# Tuning a nanobody against a helix on a YCII-related protein

The starting design was a 114-residue nanobody that sat against a helix of its target, a YCII-related domain-containing protein from Mobilicoccus. Every structure and binding outcome here was computed, and nothing was measured.

Target sequence: MAFYVVTYHYRADPRIDEVRPRHREFLATLVERGVLRASGPLVGVEKPAAVLVCEAESAEAVETALADDPFRTEGILERSEITEWNPVIGVFAS

Starting nanobody: DVQLQESGGGLVQAGGSLRLSCAASGSIDDFILMGWWRQAPGKEREFVARIFGSGRTVLADSVKGRFTISIDSAENTLALQMNRLKPEDTAVYYCFALIRTLYWGQGTQVTVSS

Co-folded model of the target and the binder:
């Protein structure tokens, strides 16, 4: 088990508000399963983006868990990145 | 900070009914997701039912048609109506609530005798 920081970068797509409720419900099920530990939009940035903190066996497991996100399946994301993260200090530290 | 407490568990014969309640100490008005998981001795926890803030519900295949999940906003409680209970429904039932963070109850034992 390891932590991963996922960054979503949104394209300028007018459908985002229509898709967001289903995206939010999808993420809530990942919280329920213990895969998604934190999520939220970046504030004060030039282009819309969000961060997700995930806990999983591998980066591939994170990709699999996020594959059905409505923001991915509806083509809302311009790109996303996954980076393994070592929470040394704070509420996620072991 | 929200605390959850289950009640309504107990011993019941197969074919019987029970109603579980989950009382919240703080407001649940803005919940994203609430629901129930269960764990039988020696088994992994399994999903039972969830309800979204929109009112949409999802039940596990093993309980569809027998269980109903609901929110009583006036009572600030989550409920699980369990009908036509089977011995395989025997487990500790845990409620959970996702508001901003995820909260779990302590669990209530349900035992279904044949």
């Amino acid at each position: 088990m390891a932590f991963y920081v996922v960054t979503y970068h949104y394209r300028a797509d007018p459908r985002i508000d229509e898709v967001r409720p289903r995206h939010r419900e999808f993420l809530a099920t990942l919280v329920e399963r213990g895969v998604l530990r934190a999520s939220g939009p970046l504030v004060g940035v030039e282009k819309p983006a969000a961060v997700l903190v995930c806990e999983a066996e591998s980066a591939e497991a994170v990709e699999t868990a996020l594959a059905d996100d409505p923001f991915r399946t509806e083509g809302i994301l311009e790109r996303s990145e996954i980076t393994e993260w070592n929470p040394v200090i704070g509420v996620f530290a072991s | 900070d929200v605390q959850l407490q289950e009640s309504g568990g107990g011993l019941v014969q197969a074919g019987g009914s029970l109603r579980l309640s989950c009382a919240a100490s703080g407001s649940i008005d803005d919940f994203i997701l609430m629901g129930w998981w269960r764990q039988a001795p020696g088994k992994e926890r399994e999903f039972v039912a969830r309800i979204f803030g929109s009112g949409r519900t999802v039940l596990a295949d093993s309980v569809k048609g027998r269980f109903t999940i609901s929110i009583d906003s006036a009572e600030n409680t989550l409920a699980l109506q369990m009908n036509r209970l089977k011995p395989e429904d025997t487990a500790v039932y845990y409620c959970f609530a996702l508001i901003r963070t995820l909260y779990w109850g302590q669990g209530t034992q349900v035992t279904v005798s044949s």

Residues are numbered sequentially along each chain, without an antibody numbering scheme.

Toward one end of the site, the target's E25 formed a salt bridge with the binder's R56 and a hydrogen bond with S54, both in CDR2. From the same loop, F52 lay against target E25 and T29, while R50 touched T29 and paired with the charge of target E32. That glutamate also took a hydrogen bond from the binder's framework residue W37 and met L33 of CDR1 and F96 of CDR3. Binder L33, L98 and L102 together covered the target's nonpolar A28 and V31.

A script chose each mutation and applied it to the best design so far, called the template.

## Step 1: L33V

L33V shortened the CDR1 leucine that rested on target A28 and E32. The mutation was predicted to leave the complex about as stable as before, so the template stayed.

Valine kept the contact with A28 but let go of E32, and binder W37 picked up target R33. Leucine's full reach appeared to be dispensable.

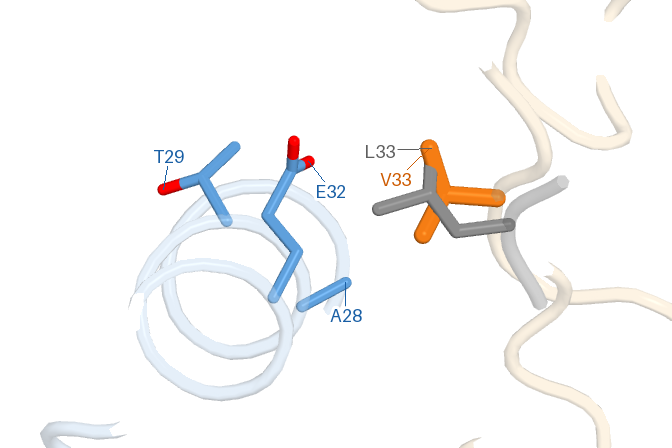
L33V beside target A28, T29 and E32, with the old side chain in gray, the new one in orange and target residues in blue. The close-ups each come from a single predicted structure, whose polar contacts are dashed; a bond that most other predictions lack is treated as absent in the text.

## Step 2: L102Y

In CDR3, L102Y put a tyrosine in place of the leucine touching target V31. The binder ended up with far worse predicted binding, and leucine was retained.

No reliable bound arrangement emerged, leaving no new contacts to inspect. A long, rigid ring may have been too bulky for the space beside V31.

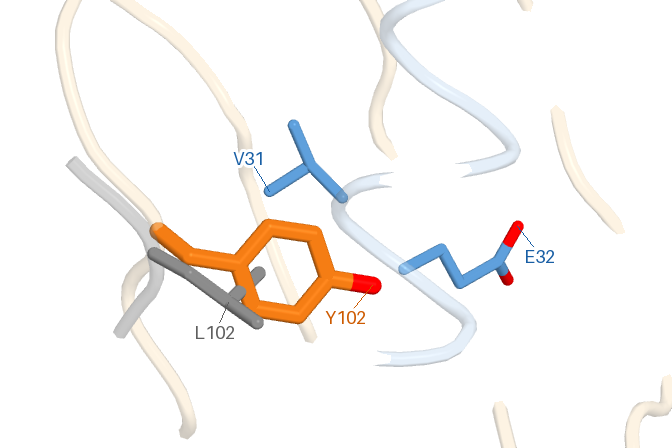
L102Y with target V31 and E32.

## Step 3: L98M

L98M exchanged the CDR3 leucine lying across target A28 and V31 for methionine. This binder underperformed the template in predicted binding and was set aside.

Methionine reached the same residues, and binder I32 even gained contact with target E25 and A28, so the contacts did not explain the decline. Possibly the flexible chain fitted this patch less snugly than branched leucine.

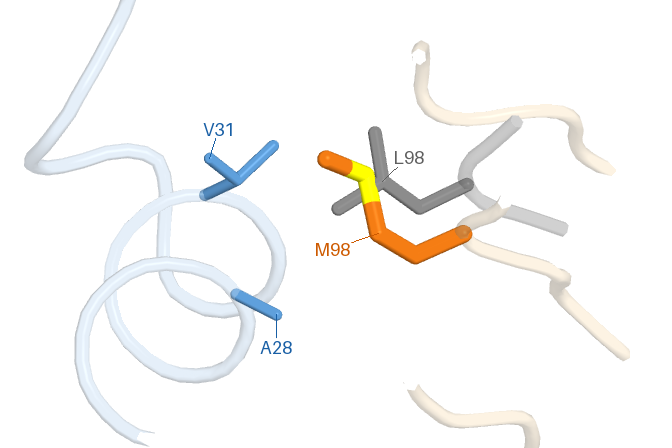
L98M with target A28 and V31.

## Step 4: F52I

F52I replaced the CDR2 ring that lay on target E25 and T29 with a smaller, branched hydrophobic group. The predicted outcome was a greatly destabilized complex, and the template kept F52.

The nanobody could no longer be placed with confidence. Hydrophobicity alone seemed insufficient, perhaps because a flat ring covers the carbon atoms of those side chains in a way isoleucine cannot.

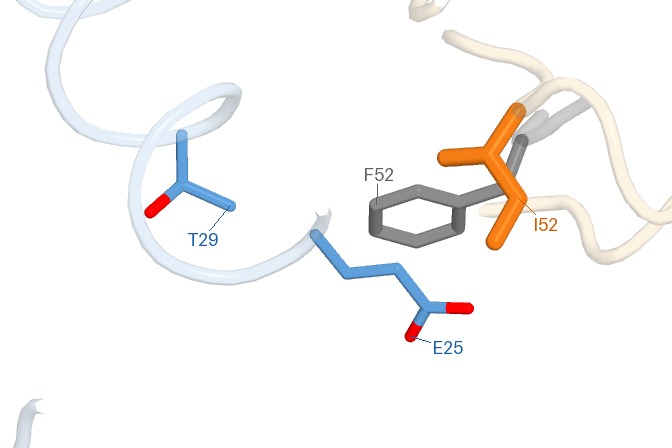
F52I with target E25 and T29.

## Step 5: I32K

I32K introduced a positive charge in CDR1, where isoleucine only grazed target R24 and A28. The binder was expected to bind about as well as before, and the mutation was not kept.

Lysine found no lasting partner on the target. At the rim of the interface, its charge could probably stay in water at little cost.

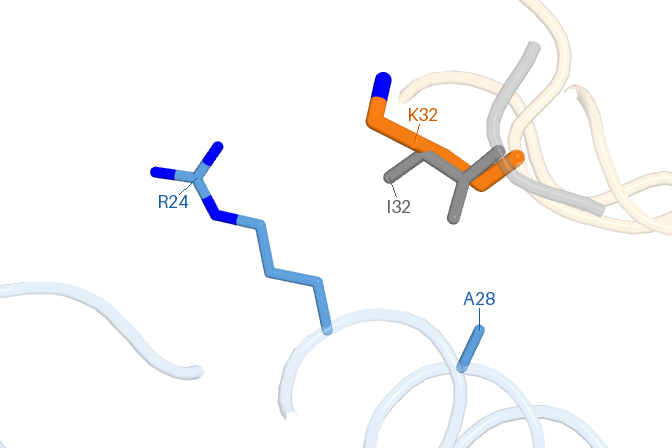
I32K with target R24 and A28.

## Step 6: L102W

L102W swapped the CDR3 leucine against target V31 for tryptophan. In the prediction, this binder fell far short of the template and was dropped.

Its position on the target was uncertain. Together with the tyrosine result, this suggested that large aromatic groups do not fit at binder position 102.

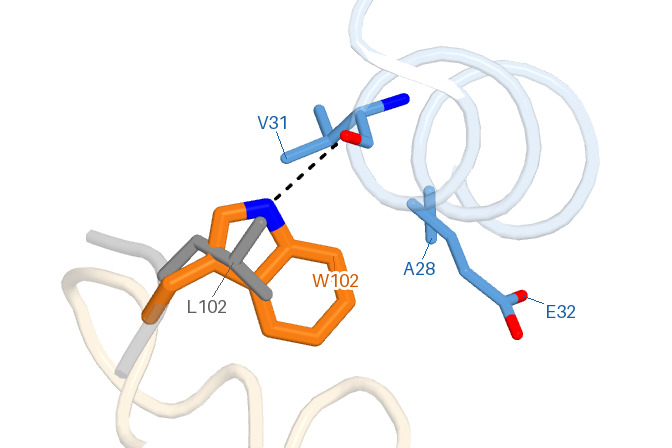
L102W with target A28, V31 and E32.

## Step 7: F52N

F52N placed a small polar amide where the CDR2 phenylalanine met target E25 and T29. The mutation sharply destabilized the modelled complex, so the template was unchanged.

No convincing binding geometry was found. Asparagine can in principle hydrogen-bond to glutamate or threonine, but that apparently could not replace the ring's broad surface.

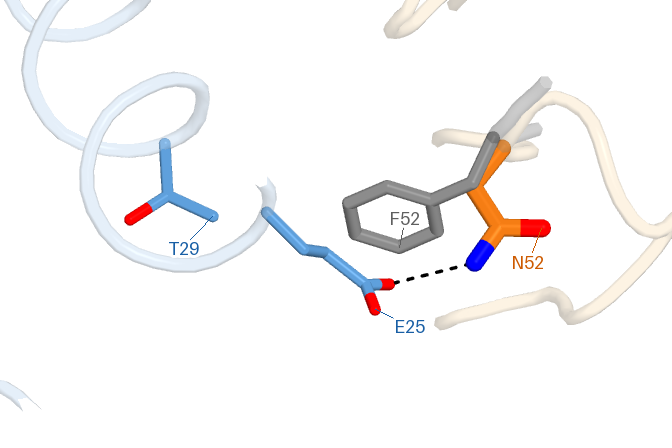
F52N with target E25 and T29.

## Step 8: L33N

L33N turned the CDR1 leucine over target A28 and E32 into a somewhat smaller, polar residue. Predicted binding ended up about where it had been, and leucine stayed.

Asparagine donated a hydrogen bond to E32, while binder I32 settled against target A28 and binder W37 against target R33. These gains may only have offset the lost leucine packing and the cost of stripping water from an amide.

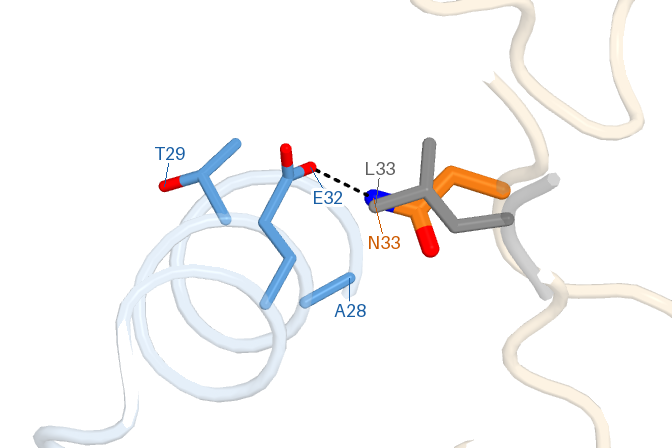
L33N with target A28, T29 and E32.

## Step 9: F96H

F96H changed the CDR3 ring leaning on target E32 to a smaller, polar one. The resulting binder roughly matched the template in computed binding and did not replace it.

Histidine stayed against E32 and hydrogen-bonded to it, and binder R50 added packing there, but binder W37 lost its hydrogen bond to the same glutamate. One donor seemed to have been traded for another.

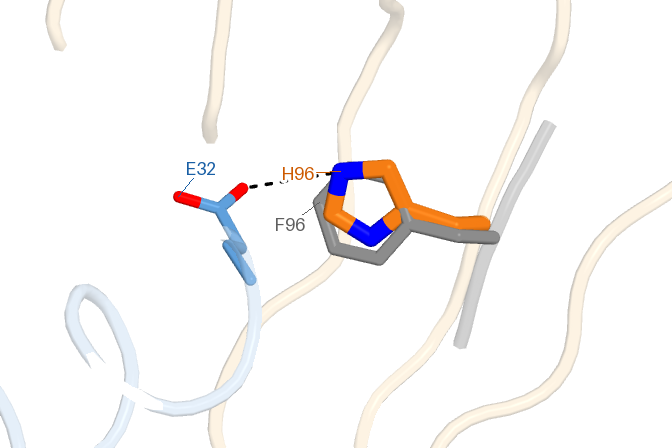
F96H with target E32.

## Step 10: L33F

L33F enlarged the CDR1 leucine touching target A28 and E32 to phenylalanine. The complex was predicted to be much less stable, and the mutation was discarded.

There was no dependable pose to examine. Since valine and asparagine had both been tolerated, crowding against the helix was a likely cause.

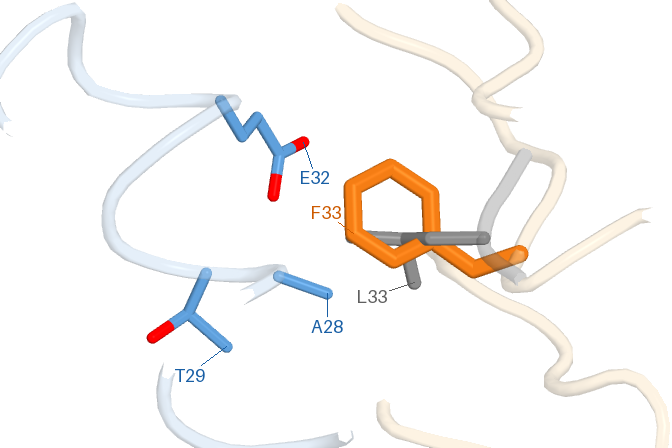
L33F with target A28, T29 and E32.

## Step 11: F52R

F52R put a long, positively charged side chain in place of the CDR2 ring on target E25 and T29. The binder was predicted to bind far worse, so F52 remained.

Despite the prospect of pairing with E25, no trustworthy complex formed. That glutamate already had binder R56 as a partner in the template. With hydrophobic, polar and charged replacements all faring badly, the ring's shape looked important.

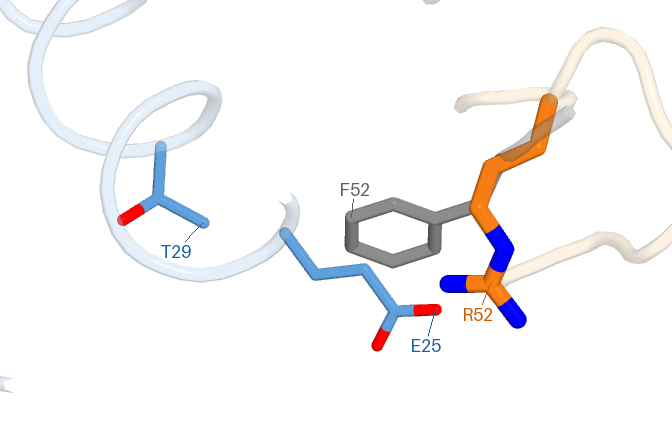
F52R with target E25 and T29.

## Step 12: L33A

L33A cut the CDR1 leucine on target A28 and E32 back to a methyl group. This binder outperformed the template in predicted binding and became the new template.

Alanine only brushed A28 and E32. Elsewhere, binder R50 now lay against target E32 in addition to their salt bridge, and binder F52 lost contact with target T29. Removing bulk may have let the helix settle differently, with valine and asparagine still too large to give that benefit. The R50 contact alone was no clear explanation, since it had also appeared with F96H.

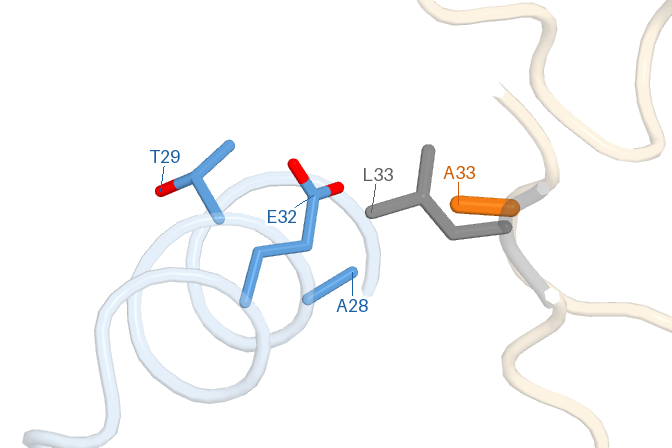
L33A with target A28, T29 and E32.

## Step 13: F96L

On the template carrying L33A, F96L replaced the CDR3 ring beside target E32 with leucine. The predicted stability of the complex was essentially unchanged, and phenylalanine was kept.

Leucine rested on E32 as the ring had. This position apparently did not require an aromatic side chain.

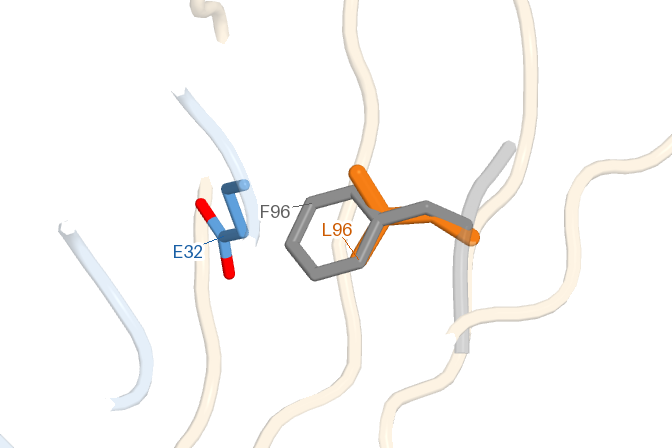
F96L with target E32.

## Step 14: L102I

L102I kept the size of the CDR3 residue on target V31 but moved its branch closer to the backbone. The binder came out with better predicted binding, and L102I joined L33A in the template.

Isoleucine held on to V31 and also reached target E32. Its shape probably brought nonpolar surface closer to the helix without the bulk of tyrosine or tryptophan.

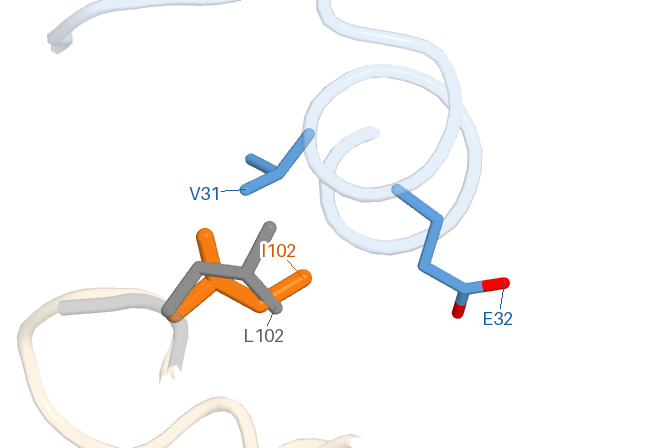
L102I with target V31 and E32.

## Step 15: I32L

I32L made the opposite swap in CDR1, where isoleucine by now rested against target R24. The binder carrying it surpassed the template in modelled binding, so I32L was carried forward with L33A and L102I.

Leucine touched both R24 and A28 of the target. Branching farther from the backbone plausibly let it span the arginine's carbon chain and the alanine's methyl group, a surface that lysine had not held in an earlier template.

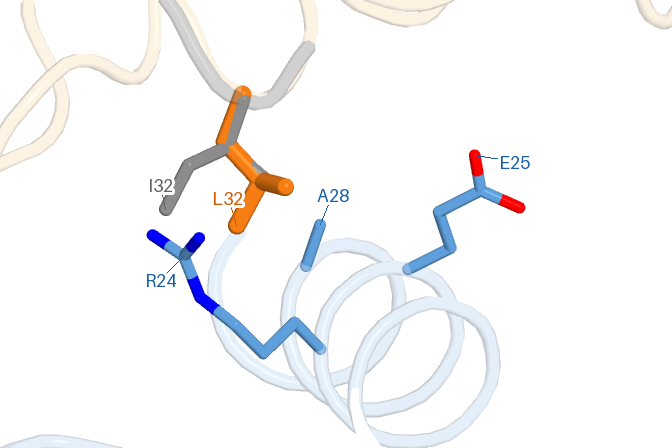
I32L with target R24, E25 and A28.

## Step 16: F96I

F96I substituted isoleucine for the CDR3 phenylalanine against target E32. The mutation was predicted to destabilize the complex and was not adopted.

Isoleucine still touched E32, but binder W37 lost contact with target R33, and framework residue R45 lost the hydrogen bond it had by then formed with the backbone of target E32. Because histidine and leucine had been tolerated, branching next to the backbone may have nudged the framework away from the helix.

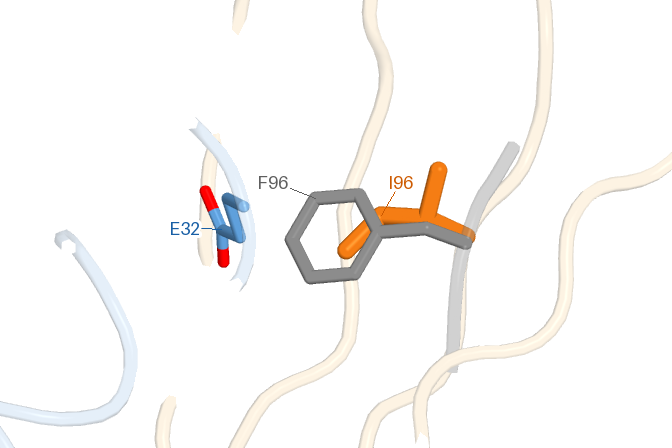
F96I with target E32.

## The final design

The best design was I32L+L33A+L102I. It was predicted to bind far better than the starting nanobody, and its interface was modelled with confidence.

Final nanobody: DVQLQESGGGLVQAGGSLRLSCAASGSIDDFLAMGWWRQAPGKEREFVARIFGSGRTVLADSVKGRFTISIDSAENTLALQMNRLKPEDTAVYYCFALIRTIYWGQGTQVTVSS

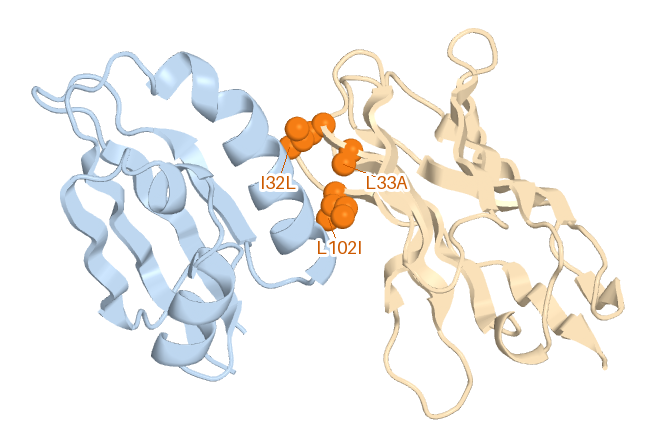
The final complex, with the target in pale blue, the binder in pale orange and the side chains changed by I32L+L33A+L102I as orange spheres.

## What this target wants from a binder

The predictions favored a binder that engaged the helix's E25 and E32 and covered the nonpolar surface between them. Target E32 took a salt bridge from binder R50 and hydrogen bonds from W37 and, at its backbone, R45. Target E25 paired with binder R56. These binder residues were never mutated, so their importance was inferred from contacts alone.

Around them, the predictions favored phenylalanine at binder position 52 against target E25, and carefully matched aliphatic shapes elsewhere: leucine at 32 for target R24 and A28, leucine at 98 for A28 and V31, and isoleucine at 102 for V31 and E32. Binder position 33 did best with alanine, the smallest residue tried, while 96 accepted phenylalanine, histidine or leucine.

The changes to avoid, by these predictions, were large aromatics at binder positions 33 and 102 and loss of the ring at 52, followed by methionine at 98 and isoleucine at 96. New hydrogen bonds to target E32 brought no clear benefit. The gains in predicted binding all came from adjusting the size and branching of nonpolar side chains.